# Editing a minibinder against a TetR-type protein

A helical phenylalanine on the target offers its ring to two binder helices, forming a hydrophobic patch bordered by charged side chains. The target is an HTH tetR-type domain-containing protein from Bacillota, and its partner is a 91-residue minibinder. All structures and binding effects here come from calculation, not experiment.

Target: MAHLISRREREKDFKKQLIVEAANRLFSKRSFEAVTVEDIARAAEFGKGTLYQYFGSKEEIFSYALETVLNRLCASIEKECPADLTPRAALNNLITLNYRFYKKYGHLFPSLLRMKLDGSLNIGLYTEIETLIKRRTSLTAQVFERGIRDKVFIAADSYKLARLLNKLVIGLIFEGFEMKATDGNVEKDLELIKLIVSNGIILKGETNGRNANS

Starting binder: MSEEEREEQKRRWRKKLERVFNKLMDFLDDGIEKLLLISIGATMERIIDNDDADDEQFDHALHFMAFIIIPDSDNPAYDEVLENLKKVLLS

Predicted starting complex, target first:
């Protein structure tokens, strides 16, 4: 497969990745509206015309950038929450991964919603992002399903737990971002969320794991 | 901006927040999600009361609130919720 791809095509894919990474660096710090194609071009060290050879609009660059980082999140969950990890350790890793993702990219999702509502993003591109968000939720639910099956976690609907966890993490990021809080306070709140979630979901003692359910 | 102008801006923001909040509350049927929405609404009130906030920050936060609550699904009830919210969020 790789040997069937021309050198020119590999160089084209590499340049697209450079543009996306430059865009992600800018979007991690600024709103979609505040970042210009000229900013992205300068950060990628390409001309504006070169960016338009690979992408039709800023909205397309934005959607591809979000797709890339959501794919990375899903891959990180699979890598750092594998089935052979204890449910407790997997849950802590899951919370940390979601926190890091939303701390860096969470502020972009209001712009994504606006683009859906006003029609400025192609529906197919929006649907691809929705699919990845649903995949992240499914991967999260699988961690809960393992812990519930192994009687390490309380008995509850795994998808409901996954959605609630995601909403709690996003809500923490929302407050920190919109109140312009510094990193320190958000990290303290995340540590508290880990403590509360663990004590609220994790059953006490293996031999007495069922006591919390009774 | 004068204190009078700031208070009028905050009144407009509270009315907008109330409209979005009530529509989200009306379509939620899960008590835990309703509690989360109430908590997010309290944060929105703190944003409104922040004298350094401007229209851009308020609009961003309002869209953020809607994004947190609106599930990502093909559910027809959520399509109706989105259509009802569109006028408020894009205004």
């Amino acid at each position: 497969m790789a040997h069937l791809i021309s050198r020119r095509e590999r160089e084209k894919d590499f340049k697209k990745q450079l543009i996306v990474e430059a865009a992600n660096r800018l979007f991690s710090k600024r709103s979609f509206e505040a970042v210009t194609v000229e900013d992205i071009a300068r950060a990628a060290e390409f001309g504006k015309g070169t960016l338009y050879q690979y992408f039709g609009s800023k909205e397309e660059i934005f959607s591809y950038a979000l797709e890339t980082v959501l794919n990375r999140l899903c891959a990180s969950i699979e890598k750092e929450c594998p089935a052979d990890l204890t449910p407790r350790a997997a849950l802590n890793n899951l919370i940390t991964l979601n926190y890091r993702f939303y701390k860096k990219y969470g502020h972009l999702f209001p712009s994504l919603l606006r683009m859906k509502l006003d029609g400025s993003l192609n529906i197919g591109l929006y649907t691809e992002i929705e699919t990845l968000i649903k995949r992240r939720t499914s991967l999260t639910a699988q961690v809960f399903e393992r812990g519930i099956r192994d009687k390490v976690f309380i008995a509850a609907d795994s998808y409901k737990l996954a959605r609630l966890l995601n909403k709690l993490v996003i809500g923490l990021i929302f407050e920190g971002f919109e109140m312009k809080a510094t990193d320190g306070n958000v990290e303290k709140d995340l540590e508290l969320i880990k403590l509360i979630v663990s004590n609220g979901i994790i059953l006490k003692g293996e031999t007495n794991g069922r006591n919390a359910n009774s | 901006m004068s204190e009078e102008e700031r208070e009028e801006q905050k009144r407009r923001w509270r009315k907008k927040l109330e409209r979005v909040f009530n529509k989200l509350m009306d379509f939620l049927d899960d008590g835990i999600e309703k509690l989360l929405l109430i908590s997010i609404g309290a944060t929105m009130e703190r944003i409104i009361d922040n004298d350094d906030a401007d229209d851009e920050q308020f609009d961003h936060a309002l869209h953020f609130m809607a994004f947190i609550i609106i599930p990502d699904s093909d559910n027809p009830a959520y399509d109706e919720v989105l259509e009802n919210l569109k006028k408020v969020l894009l205004s």

That phenylalanine, target F174, meets binder helices 2 and 3, while helix 4 rests against target L117. Each candidate edits the parent, meaning the best binder so far, and edited positions always belong to the binder.

## Candidate 1: L to A at position 36, R to A at 46, D to G at 59, I to L at 68

Binder L36 touches target K167, and I68 touches target K167, I170 and F174. R46 and D59 form salt bridges with target E175 and R114, respectively. Predicted affinity falls. Both bridges vanish, A36 hardly reaches K167, and L68 loses F174. Lost charge pairing and thinner packing probably share the blame.

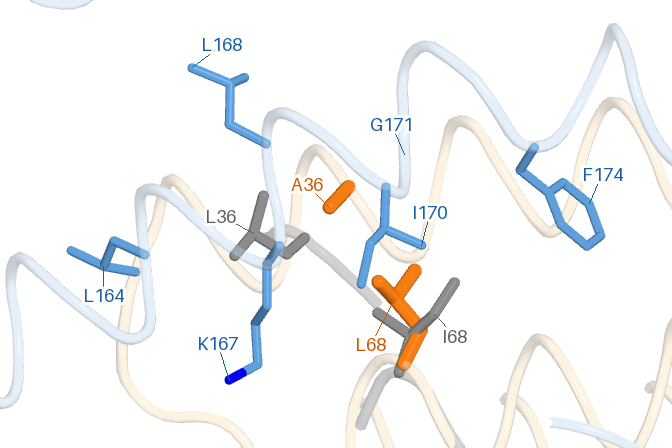
I to L at position 68 and L to A at 36 (old side chains gray, new orange), near target K167, I170 and F174 (blue). Here and below, any dashes link polar atoms that lie close in one sampled model; the description keeps to bonds found in a majority of the models.

## Candidate 2: A to F at position 61, F to M at 64

In helix 3, A61 lies against target E178, while F64 spans target G106, P110, I170, F174 and E178. The candidate underperforms badly in silico. No reliable bound arrangement emerges, so crowding at 61 and loss of the broad ring at 64 are only possible explanations.

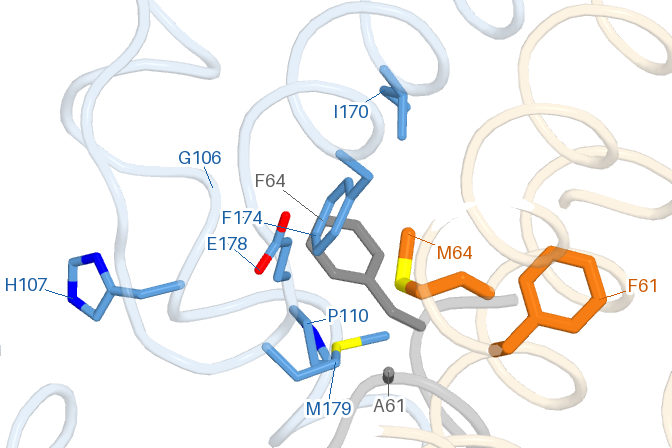
F to M at position 64 and A to F at 61, with target P110, I170, F174 and E178.

## Candidate 3: H to Y at position 60, N to D at 75

Binder H60 hydrogen-bonds to the target's H107 backbone and E178, and nestles against its H107, P110 and F177. Loop residue N75 has no lasting contact. These edits are expected to reduce affinity. Y60 keeps H107 and P110 but loses E178 and F177, and new salt bridges elsewhere do not compensate. Histidine's two ring nitrogens may link partners in a way tyrosine cannot.

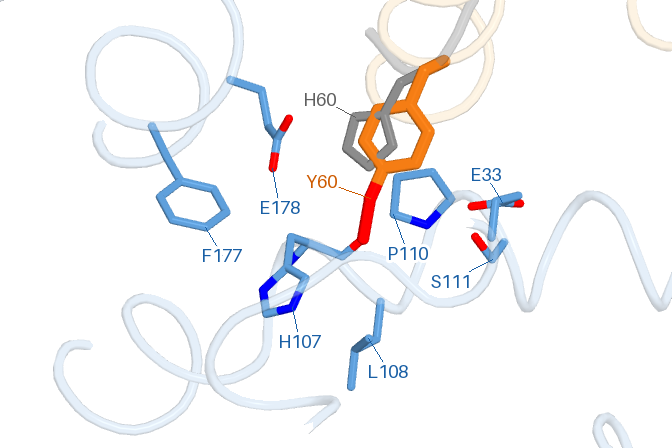
H to Y at position 60, beside target H107, P110, F177 and E178.

## Candidate 4: D to G at position 30, H to Q at 60

Loop residue D30 grazes target K160, and H60 links target H107 and E178. Predicted affinity falls sharply. G30 loses its contact, Q60 makes neither hydrogen bond, and binder I47 and A61 leave E178. Polarity without histidine's compact ring seems insufficient, though glycine may also loosen the loop.

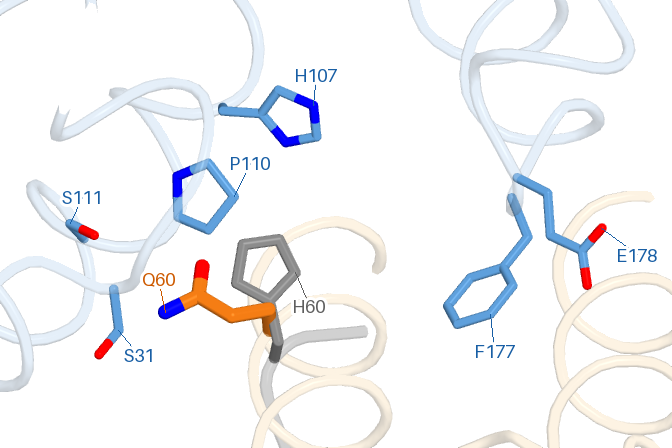
H to Q at position 60, near target S31, H107, P110 and E178.

## Candidate 5: L to I at position 36, I to V at 69

Binder L36 rests on target K167, which I69 only brushes. Predicted affinity is essentially unchanged. Both replacements keep those contacts, suggesting that similar aliphatic groups serve equally well beside the lysine's hydrocarbon stem.

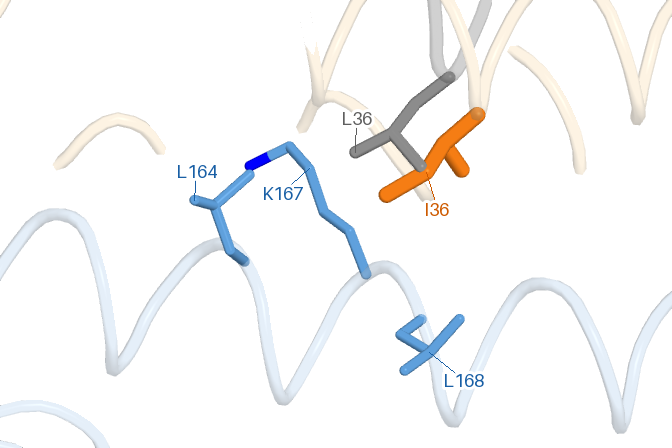
L to I at position 36, with target L164, K167 and L168.

## Candidate 6: R to D at position 46, Q to E at 57, H to Y at 60, H to D at 63

Binder R46 pairs with target E175, Q57 hydrogen-bonds to the target's E178 backbone, H60 links target H107 and E178, and H63 touches target P110 and R114. The set is predicted to destabilize the complex greatly. The E175 bridge and the hydrogen bonds from 57 and 60 disappear, although D63 gains a bridge to R114. Acids at 46 and 57 plausibly repel the target's glutamates.

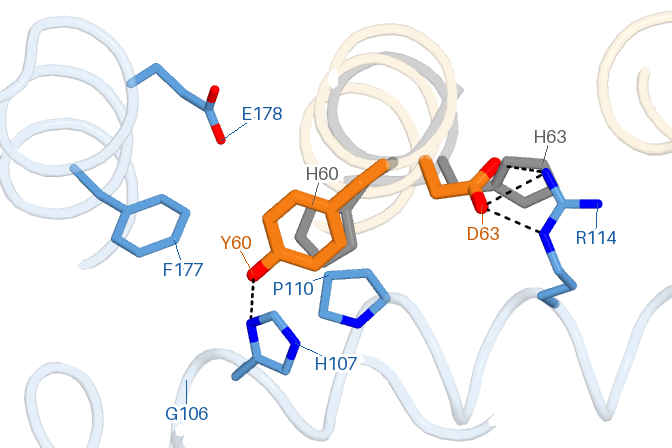
H to Y at position 60 and H to D at 63, near target H107, P110, R114 and F177.

## Candidate 7: E to D at position 33, A to L at 61, H to S at 63, D to E at 72

Binder E33 forms a salt bridge with target K167, A61 meets target E178, H63 meets target P110 and R114, and D72 skims target K134. Together the edits are expected to hurt severely. The binder cannot be placed reliably, leaving no contacts to explain why, though enlarging position 61 is again a suspect.

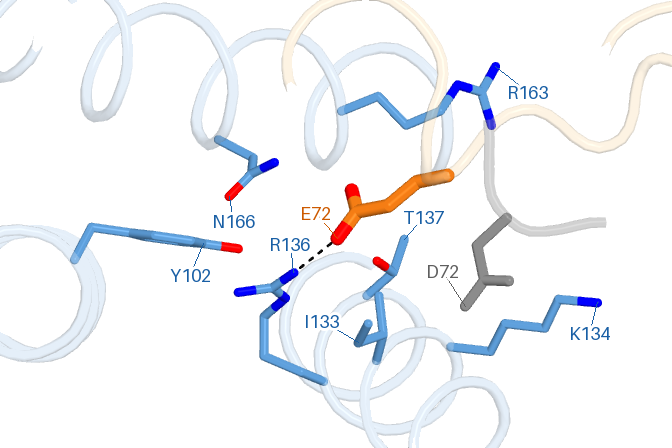
D to E at position 72, near target I133, K134, R136 and T137.

## Candidate 8: D to E at position 52, H to F at 63

Loop residue D52 has no stable target partner, while H63 lies on target P110 and R114. This candidate outperforms the parent in silico and replaces it. E52 remains unengaged, but F63 keeps both contacts and adds target L113. A nonpolar ring probably suits this surface of proline, leucine and arginine stem.

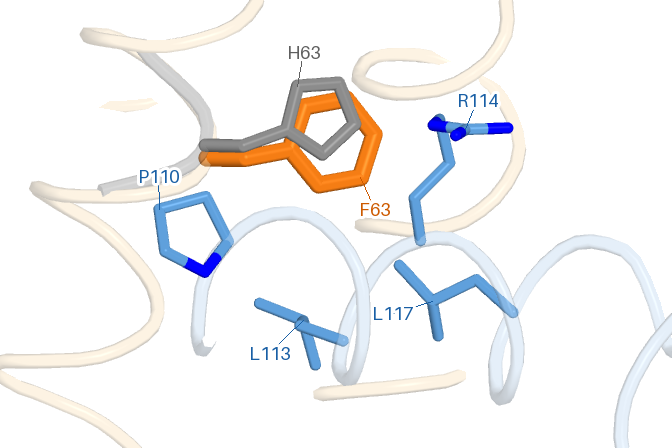
H to F at position 63, with target P110, L113, R114 and L117.

## Candidate 9: H to F at position 60, A to S at 61, F to Y at 67, K to V at 86

Binder H60 bonds to target H107 and E178, and A61 also touches E178. F67 contacts target F109 and I133, and K86 rests on target L117. Predicted affinity falls steeply, and no dependable complex is modelled. Removing hydrogen bonding at 60 or adding hydroxyls at 61 and 67 could each contribute.

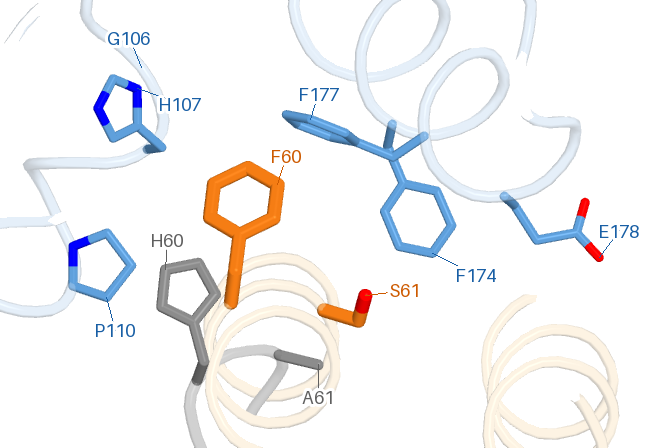
H to F at position 60 and A to S at 61, near target H107, F174, F177 and E178.

## Candidate 10: F to H at position 63, K to R at 86

Binder F63 covers target P110, L113 and R114, and K86 touches target L117. The pair underperforms in silico. H63 reaches the same residues, while R86 hydrogen-bonds to the L117 backbone. Taken with candidate 8, this suggests that hydrophobicity at 63 matters more than merely reaching L113, although neither comparison isolates it.

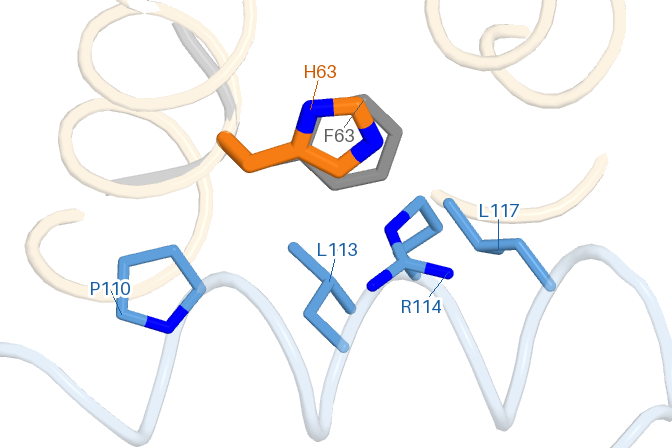
F to H at position 63, beside target P110, L113, R114 and L117.

## Candidate 11: R to K at position 6, I to L at 40

R6, in helix 1, is outside the interface, whereas I40 touches target F174. Predicted affinity holds about level, and the parent stays. L40 still meets the ring, which apparently accepts either isomer.

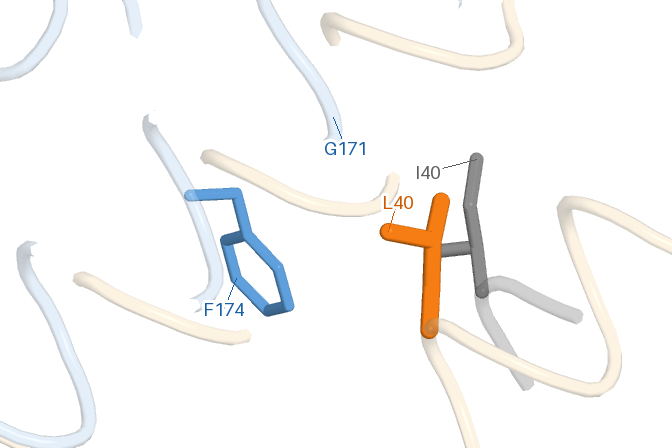
I to L at position 40, with target G171 and F174.

## Candidate 12: L to Y at position 36, M to H at 44

Along helix 2, L36 contacts target K167 and M44 contacts target F174. The edits are expected to reduce affinity substantially. Y36 adds hydrogen bonds to the target backbone at K167 and G171, and H44 retains F174, but binder I32 loses target L164. Bulky tyrosine may displace the helix, and polar histidine may cover F174 poorly.

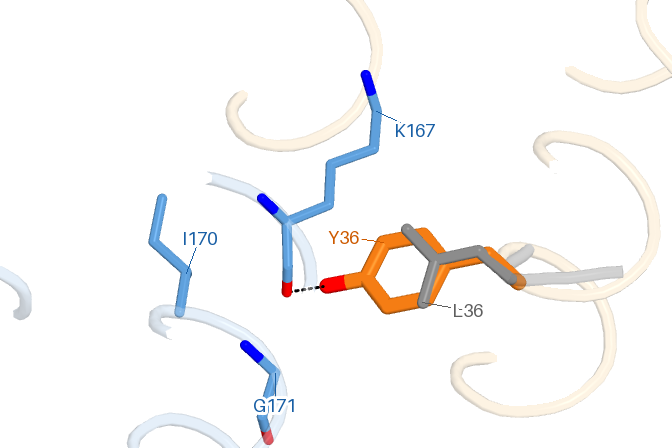
L to Y at position 36, near target K167, I170 and G171.

## Candidate 13: I to G at position 47, A to Q at 61, I to V at 69, K to E at 86

Binder I47 and A61 both touch target E178, I69 grazes target K167, and K86 meets target L117. In silico, the candidate underperforms by a wide margin. Q61 gains target F174 and a hydrogen bond to E178, yet G47 loses contact and binder Q57 loses its hydrogen bond. Glycine may weaken helix 2 while glutamine crowds its neighbours.

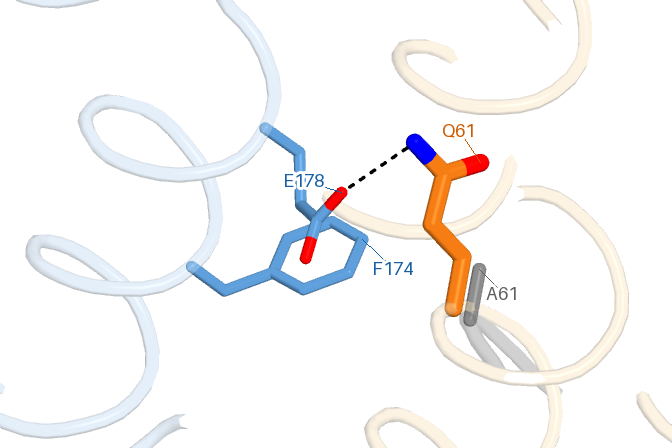
A to Q at position 61, beside target F174 and E178.

## Candidate 14: E to R at position 33, I to F at 47

Binder E33 pairs with target K167, and I47 leans on target E178. A large fall in affinity is predicted. R33 loses the bridge and only skims target R163. F47 keeps E178, but nearby binder R46 loses target M179. Charge reversal beside basic residues is a likely cost, perhaps compounded by bulk at 47.

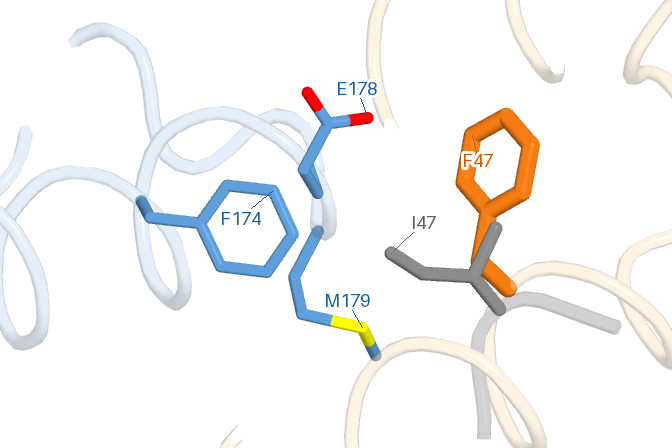
I to F at position 47, with target F174, E178 and M179.

## Candidate 15: K to L at position 23, I to L at 40, Q to K at 57, V to L at 81

Binder K23 and V81 lack persistent target contacts, I40 touches target F174, and Q57 bonds to the target's E178 backbone. The combination is expected to enhance affinity and becomes the parent. L40 keeps F174, K57 lightly touches target E178 and K180, and binder I70 gains target L113. Since L40 looked neutral in candidate 11, positive charge near E178 or better packing within the binder may be responsible.

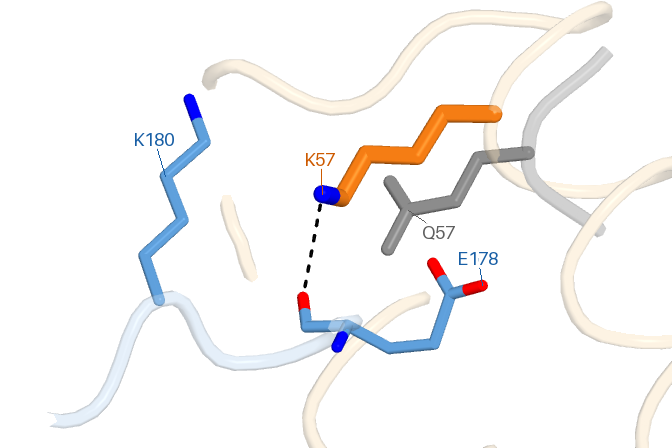
Q to K at position 57, near target E178 and K180.

## Candidate 16: I to L at position 47, A to L at 61, A to K at 66, F to Y at 67

Binder I47 contacts target E178, A61 fits against target F174 and E178, A66 brushes target L113, and F67 meets target F109. These edits are predicted to destabilize the complex severely. Without a trustworthy bound model the cause is uncertain, but every candidate so far that enlarges A61 fares very poorly.

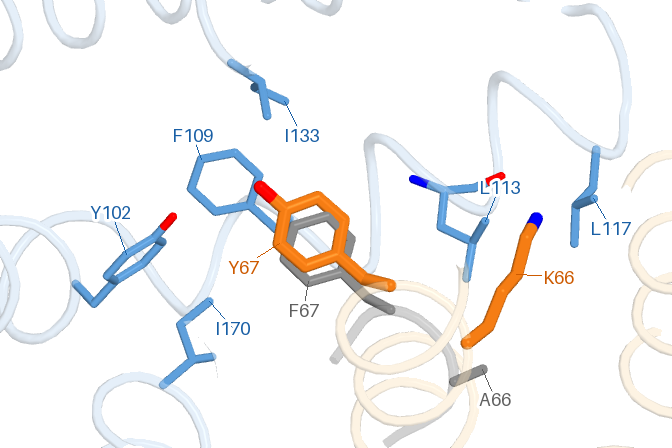
F to Y at position 67 and A to K at 66, overlaid on the parent's pose near target F109, L113 and I170.

## Candidate 17: L to F at position 17, R to E at 19, L to A at 35, P to A at 71

None of these residues, in helix 1, helix 2 and the loop after helix 3, consistently touches the target. Predicted affinity rises, and all four edits are kept. A71 just reaches target K167, binder D72 gains target T137, and binder D74 forms a salt bridge with target R163. Removing proline may let the loop settle closer, though the other edits could act through the fold.

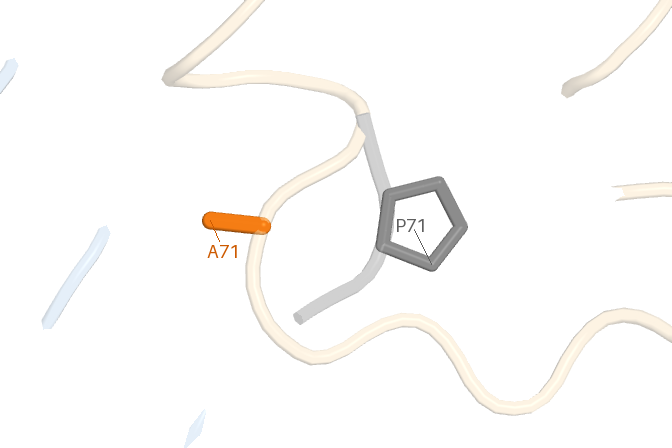
P to A at position 71, with no target residue near enough to show.

## The final design and what the target wants

Candidate 17, which inherits the edits of candidates 8 and 15, is the best overall. It far outperforms the starting binder in silico, and its interface is predicted with confidence.

Final binder: MSEEEREEQKRRWRKKFEEVFNLLMDFLDDGIEKALLISLGATMERIIDNDEADDEKFDHALFFMAFIIIADSDNPAYDELLENLKKVLLS

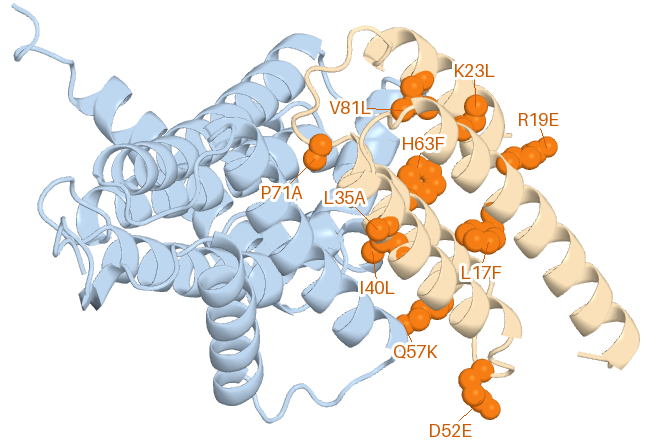
The final complex, with the target pale blue, the binder pale orange and side chains changed from the start as orange spheres.

The predictions favor a hydrophobic centre. Binder L40 (or isoleucine), T43, M44, F64 and I68 surround target F174, while binder F63 and F67 extend the cover to target F109, P110 and L113. An aliphatic residue at 36 lies along target K167, and helix 4 leucines cover target L117. Beside target E178, the preferred residues are histidine at 60, alanine at 61 and isoleucine at 47.

Around this centre, the models favor complementary charges. In the final complex, binder D30, E33, D72 and D74 pair with target K160, K167, K134 and R163, respectively, and binder R46 and K57 pair with target E175 and E178.

The predictions argue against replacing H60, enlarging A61, putting aromatic bulk at 36 or 47, adding a hydroxyl to F67, or reversing the charge at 33 or 46. Because every candidate combines edits, these preferences remain inferences about individual positions.